Side-chain swaps in an antibody against a bacterial glutaredoxin domain

The binder covered a patch of loops and neighboring helices on a bacterial glutaredoxin domain-containing protein. This surface combined exposed backbone and hydrophobic side chains with a few charges at its edges.

Target: MKIILYSTGCPKCKVLKHKLEEKGIAYTENNTVDEMLSLGIVQVPVLSVDGELLDFQTANQWVNQH

Starting antibody Fv: VH: QVQLQESGPGLVKPSETLSLTCTVSGGSISSSSNSWGWIRQPPGKGLEWIGSIFGSGRTFYNPSLKSRVTISVDTSKNQFSLKMNSMTAADTAVYYCARVKILYESDTGHLVYAIFYYWGQGTLVTVSS VL: QSALTQPPSVSGAPGQRVAISCTGSSANIGAGNEVHWYQQLPRTAPKLLIYGNTNRASGVPDRFSGSQSGTSASLVITGLQPEDEADYFCQSADNIPNDAVFGTGTKVTVL

All structures and binding outcomes here were predicted by computer, and none was measured. H: and L: mark the antibody's heavy and light chains, each numbered sequentially, and residues without a prefix belong to the target.

Initially CDR-H3 made most of the contacts. H:Tyr104 and H:Ser106 paired with the backbone of Val42 and Val44, H:Leu103 lay along Ile41 to Val44, and H:Tyr113 covered Val33 and Leu37. Each round was compared with the parent sequence, the best design up to then.

Round 1 combined H:E105P + L:T54S + L:A93V, and predicted affinity was lower. In CDR-H3, H:Glu105 had touched Cys10 and Val44, whereas proline kept only Cys10. H:Tyr104 also lost its hydrogen bond to Gln43. The light-chain positions, in CDR-L2 and CDR-L3, made no lasting contact before or after, but the swaps' effects could not be separated.

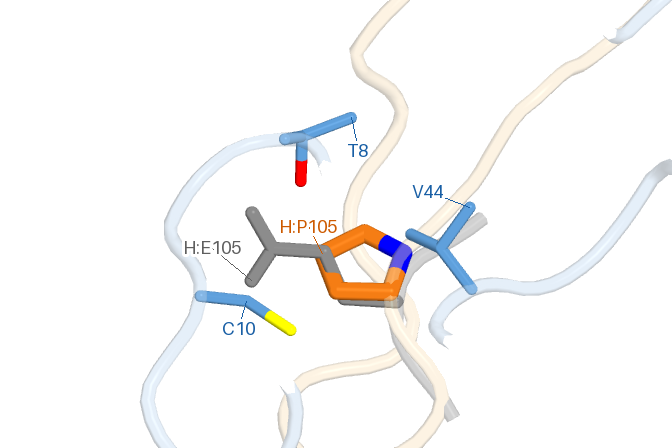
H:E105P near Thr8, Cys10 and Val44, with the old side chain gray, the new one orange and target residues blue. Only one of the repeated predictions is pictured each time, with dashes for its possible hydrogen bonds; a bond that most other predictions lack is treated as absent in the text.

Round 2 tried H:E105L alone and gave much lower predicted affinity. The complex could no longer be modelled reliably. Although glutamate had rested against Cys10 and Val44, a hydrophobic side chain of similar size was apparently no substitute.

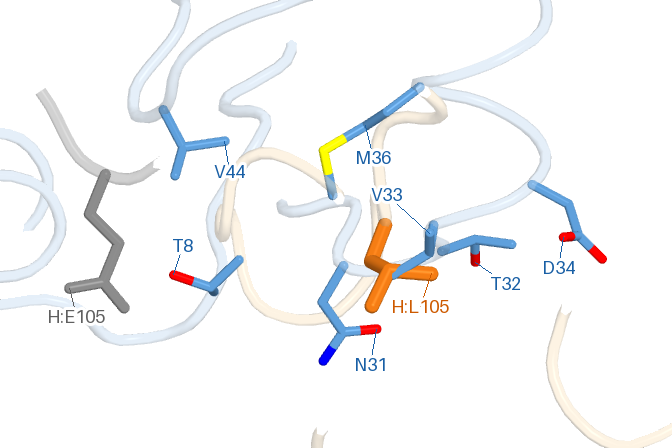
H:E105L overlaid on the parent's pose, near Thr8, Val33, Met36 and Val44.

With H:D107G in round 3, predicted affinity was much higher. The CDR-H3 aspartate had leaned on Lys12, while glycine only grazed Lys12 and Gln43. H:Glu105 now reached Pro11 and Lys12 and hydrogen-bonded to the Lys12 backbone. Removing the side chain probably gave the loop room or flexibility to settle there, outweighing a few lost contacts elsewhere. This became the parent sequence.

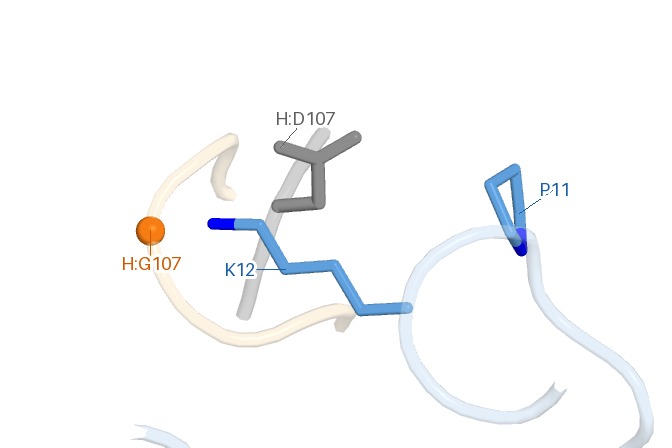
H:D107G beside Pro11 and Lys12.

Round 4 introduced H:K101N + H:Y104L + H:E105L, all in CDR-H3, and predicted affinity fell sharply. No dependable binding mode remained. In the parent, H:Lys101 had formed a salt bridge with Asp34, H:Tyr104 had hydrogen-bonded to Gln43, and H:Glu105 had held the Lys12 backbone. H:E105L had already been damaging alone, so this said little about the other two swaps.

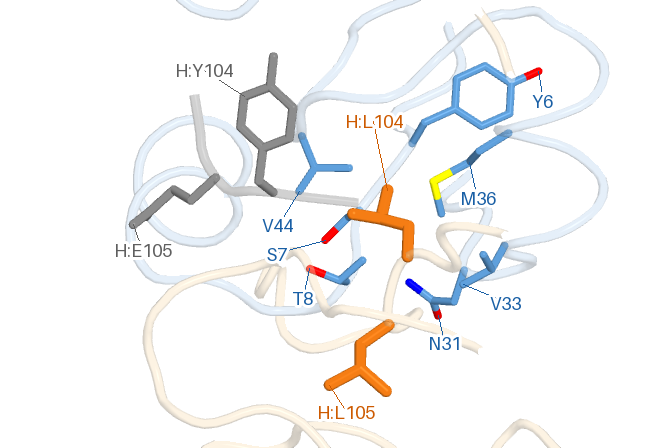
H:Y104L and H:E105L overlaid on the parent's pose, near Thr8, Val33, Met36 and Val44.

Round 5, L:N55K in CDR-L2, left predicted affinity essentially unchanged. The asparagine had no persistent contact in this parent, and lysine added a salt bridge to Asp34. An exposed ion pair may only repay the cost of displacing water. The swap was not kept.

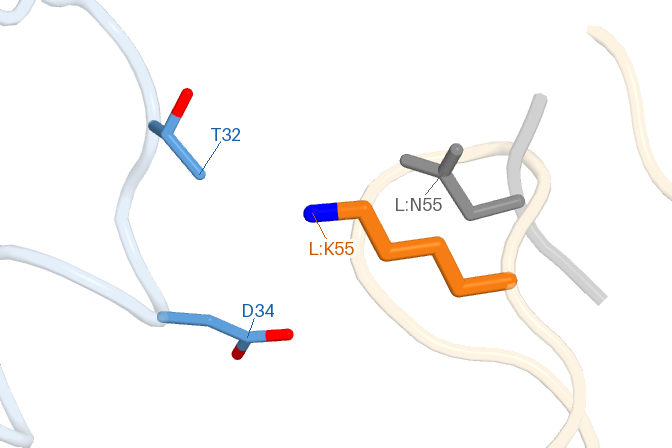
L:N55K beside Thr32 and Asp34.

In round 6, H:V100T gave higher predicted affinity. Neither residue at this position near the base of CDR-H3 held a contact with the target, but H:Tyr113 regained Leu37 and L:Glu34 met Val33. Threonine resembles valine in shape while adding a hydroxyl, and may have adjusted the loop's support. It joined the parent sequence.

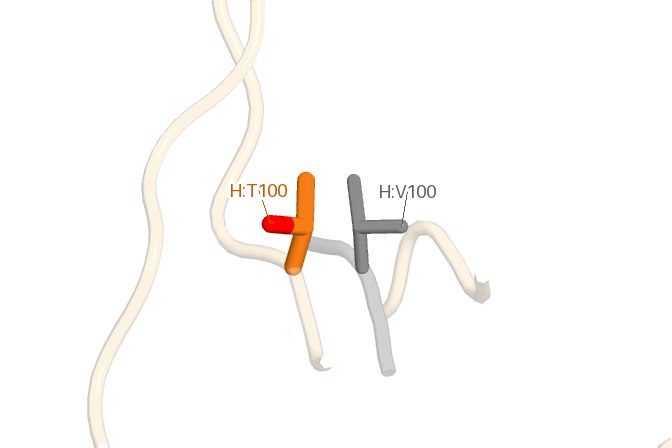
H:V100T, with no target residue close enough to be drawn.

Predicted affinity was lower for H:Y113W in round 7. Tryptophan covered Val33 and Leu37 just as the CDR-H3 tyrosine had, while L:Glu34 lost touch with Val33. The larger ring found no new partner and may have crowded its neighbors.

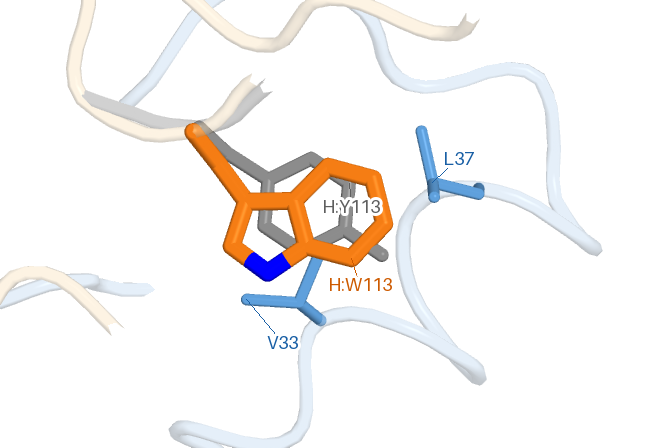
H:Y113W against Val33 and Leu37.

Round 8 tested H:E105I, which lowered predicted affinity greatly. The antibody had no well-defined placement. Isoleucine's side chain could not supply glutamate's hydrogen bond to the Lys12 backbone, a plausible part of the loss.

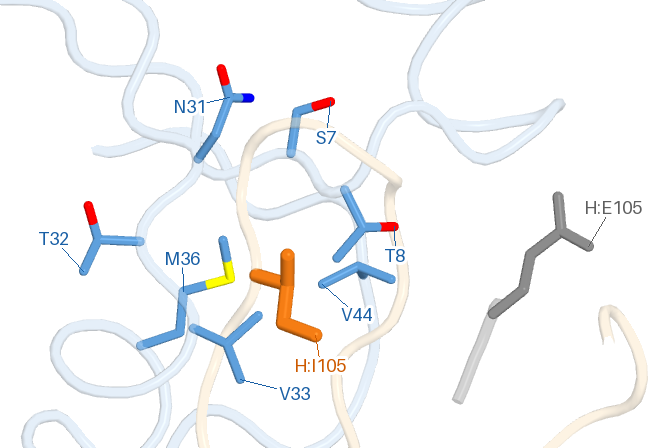
H:E105I overlaid on the parent's pose, near Thr8, Val33, Met36 and Val44.

H:G107S followed in round 9, with much lower predicted affinity. Serine pressed on Lys12, as aspartate once had, and H:Ser106 lost its hydrogen bonds to Lys12 and Gln43. Since even a small neutral side chain was costly, glycine's advantage seemed to lie in space or backbone freedom more than in removing a charge.

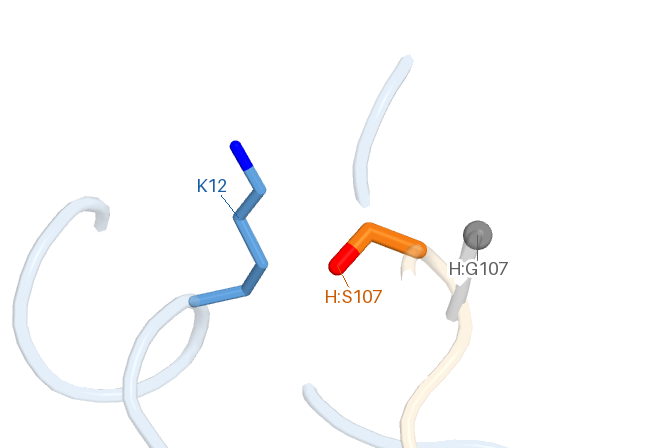
H:G107S beside Lys12.

Round 10 reversed a charge with H:E105K, and predicted affinity dropped steeply. The modelled arrangement became uncertain. Lysine offered length but could not accept a hydrogen bond from the backbone, and it would have brought a positive charge toward Lys12.

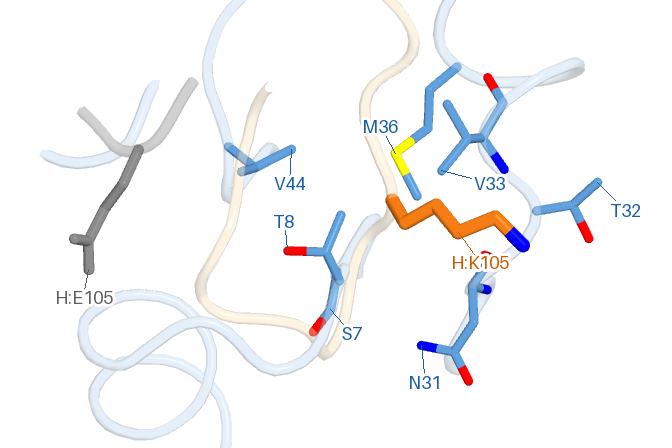
H:E105K overlaid on the parent's pose, near Thr8, Val33, Met36 and Val44.

Round 11 repeated H:E105L on the current parent, and predicted affinity was again much lower. Glutamate's contacts with Cys10, Pro11 and Lys12 gave way to an unresolved binding mode. The two retained swaps had not made leucine tolerable.

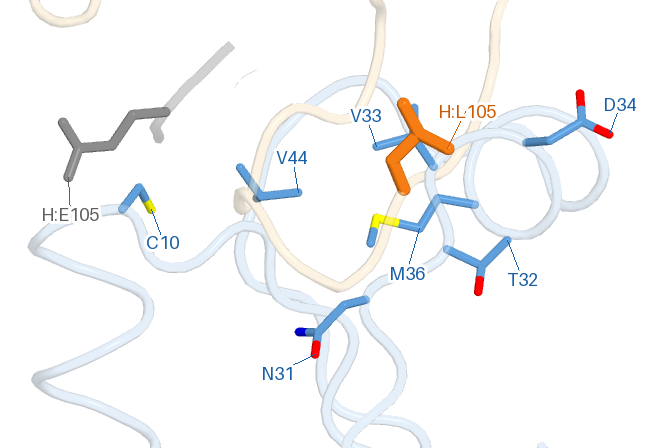
H:E105L overlaid on the parent's pose, near Cys10, Val33, Met36 and Val44.

For H:E105D in round 12, predicted affinity was also much lower. Aspartate touched Cys10 but reached neither Pro11 nor Lys12, and H:Ser106 lost its hydrogen bonds to Lys12 and Gln43. The charge was preserved on a side chain one carbon shorter, which suggested that reach mattered too.

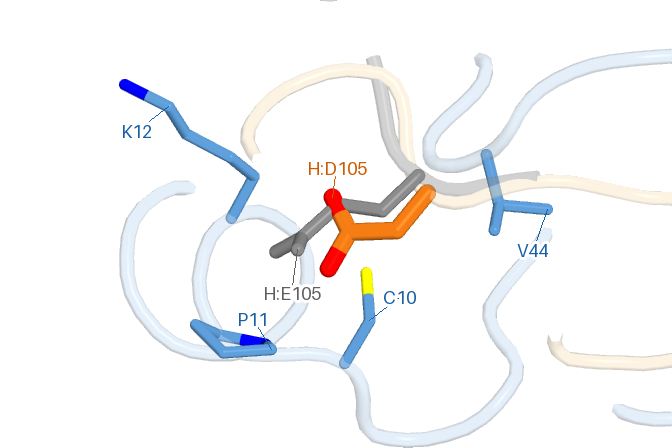
H:E105D near Cys10, Pro11, Lys12 and Val44.

Round 13 made the swap H:L103W and produced a large fall in predicted affinity. Leucine had nestled against Val33, Ile41 and Val42, whereas the tryptophan variant yielded no trustworthy complex. Its double ring was probably too bulky for this hydrophobic spot.

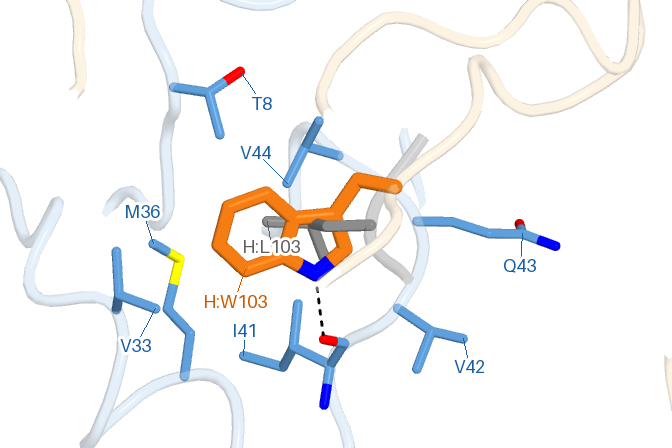
H:L103W among Thr8, Val33, Met36 and Ile41 to Val44.

In round 14, H:S33G + H:E105H + H:S106V lowered predicted affinity. Position H:33 in CDR-H1 only brushed Val42 either way. Histidine kept Cys10 and hydrogen-bonded to Thr8, but gave up Pro11 and Lys12. Valine kept serine's backbone pairing with Val44 and lay against Lys12, Gln43, Pro45 and Phe56, yet the other hydrogen bonds from H:106 disappeared. The added packing may not have repaid those polar losses, though no swap was isolated.

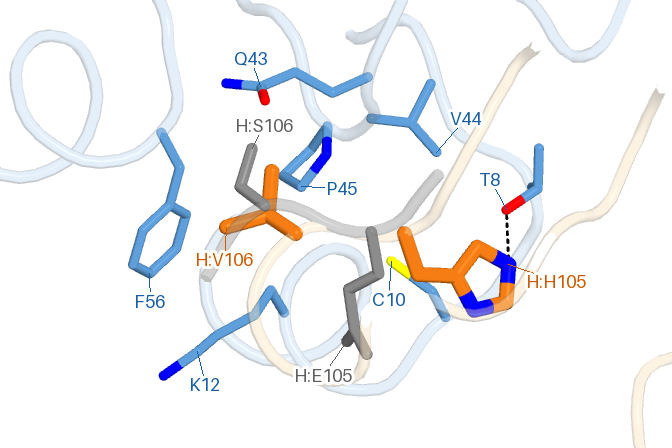
H:S106V and H:E105H near Thr8, Cys10, Lys12, Gln43, Val44, Pro45 and Phe56.

Round 15 tried H:L103F, and predicted affinity stayed about level. Phenylalanine kept leucine's partners and added Thr8, Met36, Leu37 and Val44, while H:Lys101 bridged to Asp34. However, H:Tyr113 lost Leu37 and L:Glu34 lost Val33. A single ring apparently fitted, but gains and losses may have cancelled. Leucine stayed.

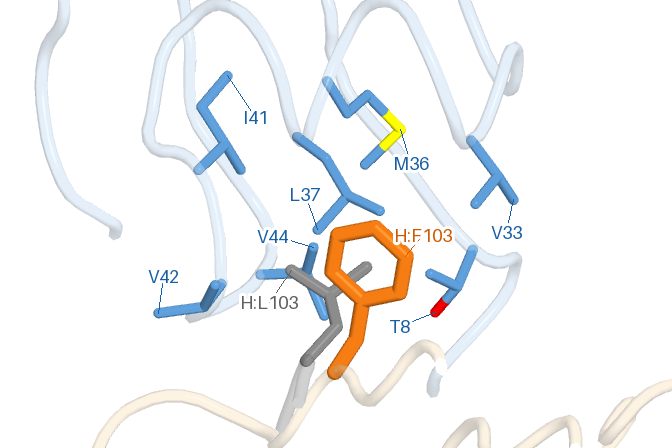
H:L103F among Thr8, Val33, Met36, Leu37, Ile41, Val42 and Val44.

Round 16 combined H:V112L + L:N55K + L:A93V, and predicted affinity was higher. In CDR-H3, valine's contact with Thr8 was exchanged for leucine's with Cys10. L:Lys55 again formed a salt bridge with Asp34, and L:Val93 made no lasting contact. H:Leu103 gained Gln43, and H:Ser106 gained Phe56 while losing its bond to Lys12. L:N55K alone had made no difference on an earlier parent, but that did not establish which swap helped here. All three were kept.

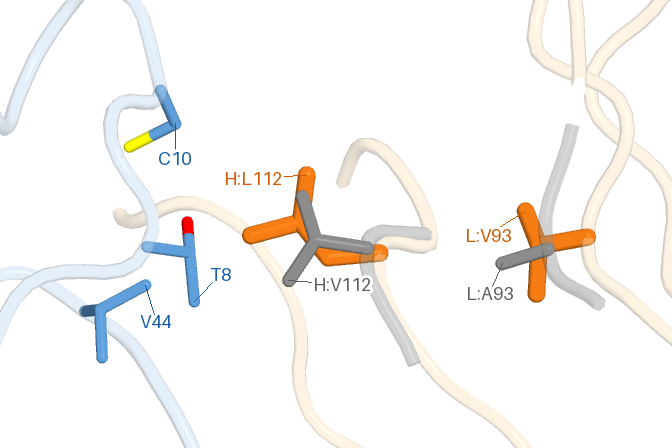
H:V112L and L:A93V, with Thr8, Cys10 and Val44.

The best design overall carried H:V100T + H:D107G + H:V112L + L:N55K + L:A93V. Its predicted affinity was much higher than the starting antibody's, and its interface was modelled with confidence.

Final design: VH: QVQLQESGPGLVKPSETLSLTCTVSGGSISSSSNSWGWIRQPPGKGLEWIGSIFGSGRTFYNPSLKSRVTISVDTSKNQFSLKMNSMTAADTAVYYCARTKILYESGTGHLLYAIFYYWGQGTLVTVSS VL: QSALTQPPSVSGAPGQRVAISCTGSSANIGAGNEVHWYQQLPRTAPKLLIYGNTKRASGVPDRFSGSQSGTSASLVITGLQPEDEADYFCQSVDNIPNDAVFGTGTKVTVL

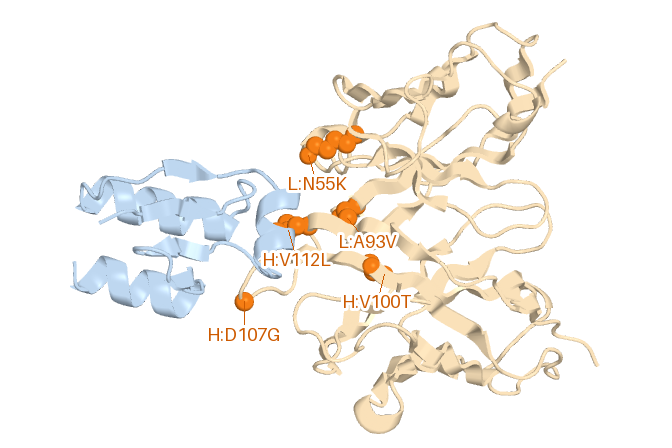
The final complex, with the target pale blue, the binder pale orange and side chains that differ from the start as orange spheres.

The predictions favored a binder whose CDR-H3 paired with the target backbone at Val42 and Val44, through H:Tyr104 and H:Ser106, with both also hydrogen-bonding to Gln43. Beside Cys10, Pro11 and Lys12 they favored glutamate at H:105, long enough to reach the Lys12 backbone, and glycine at H:107. The hydrophobic surface from Val33 and Leu37 to Ile41 and Val42 suited leucine or phenylalanine at H:103 and tyrosine at H:113. Threonine at H:100 helped indirectly, whereas leucine at H:112 and lysine at L:55 were supported only as part of a combination.

The predictions argued against tryptophan at H:103 or H:113, either side chain tried at H:107, and shorter, hydrophobic or positive replacements for H:Glu105. Extra contacts or a salt bridge to Asp34 did not by themselves raise predicted affinity.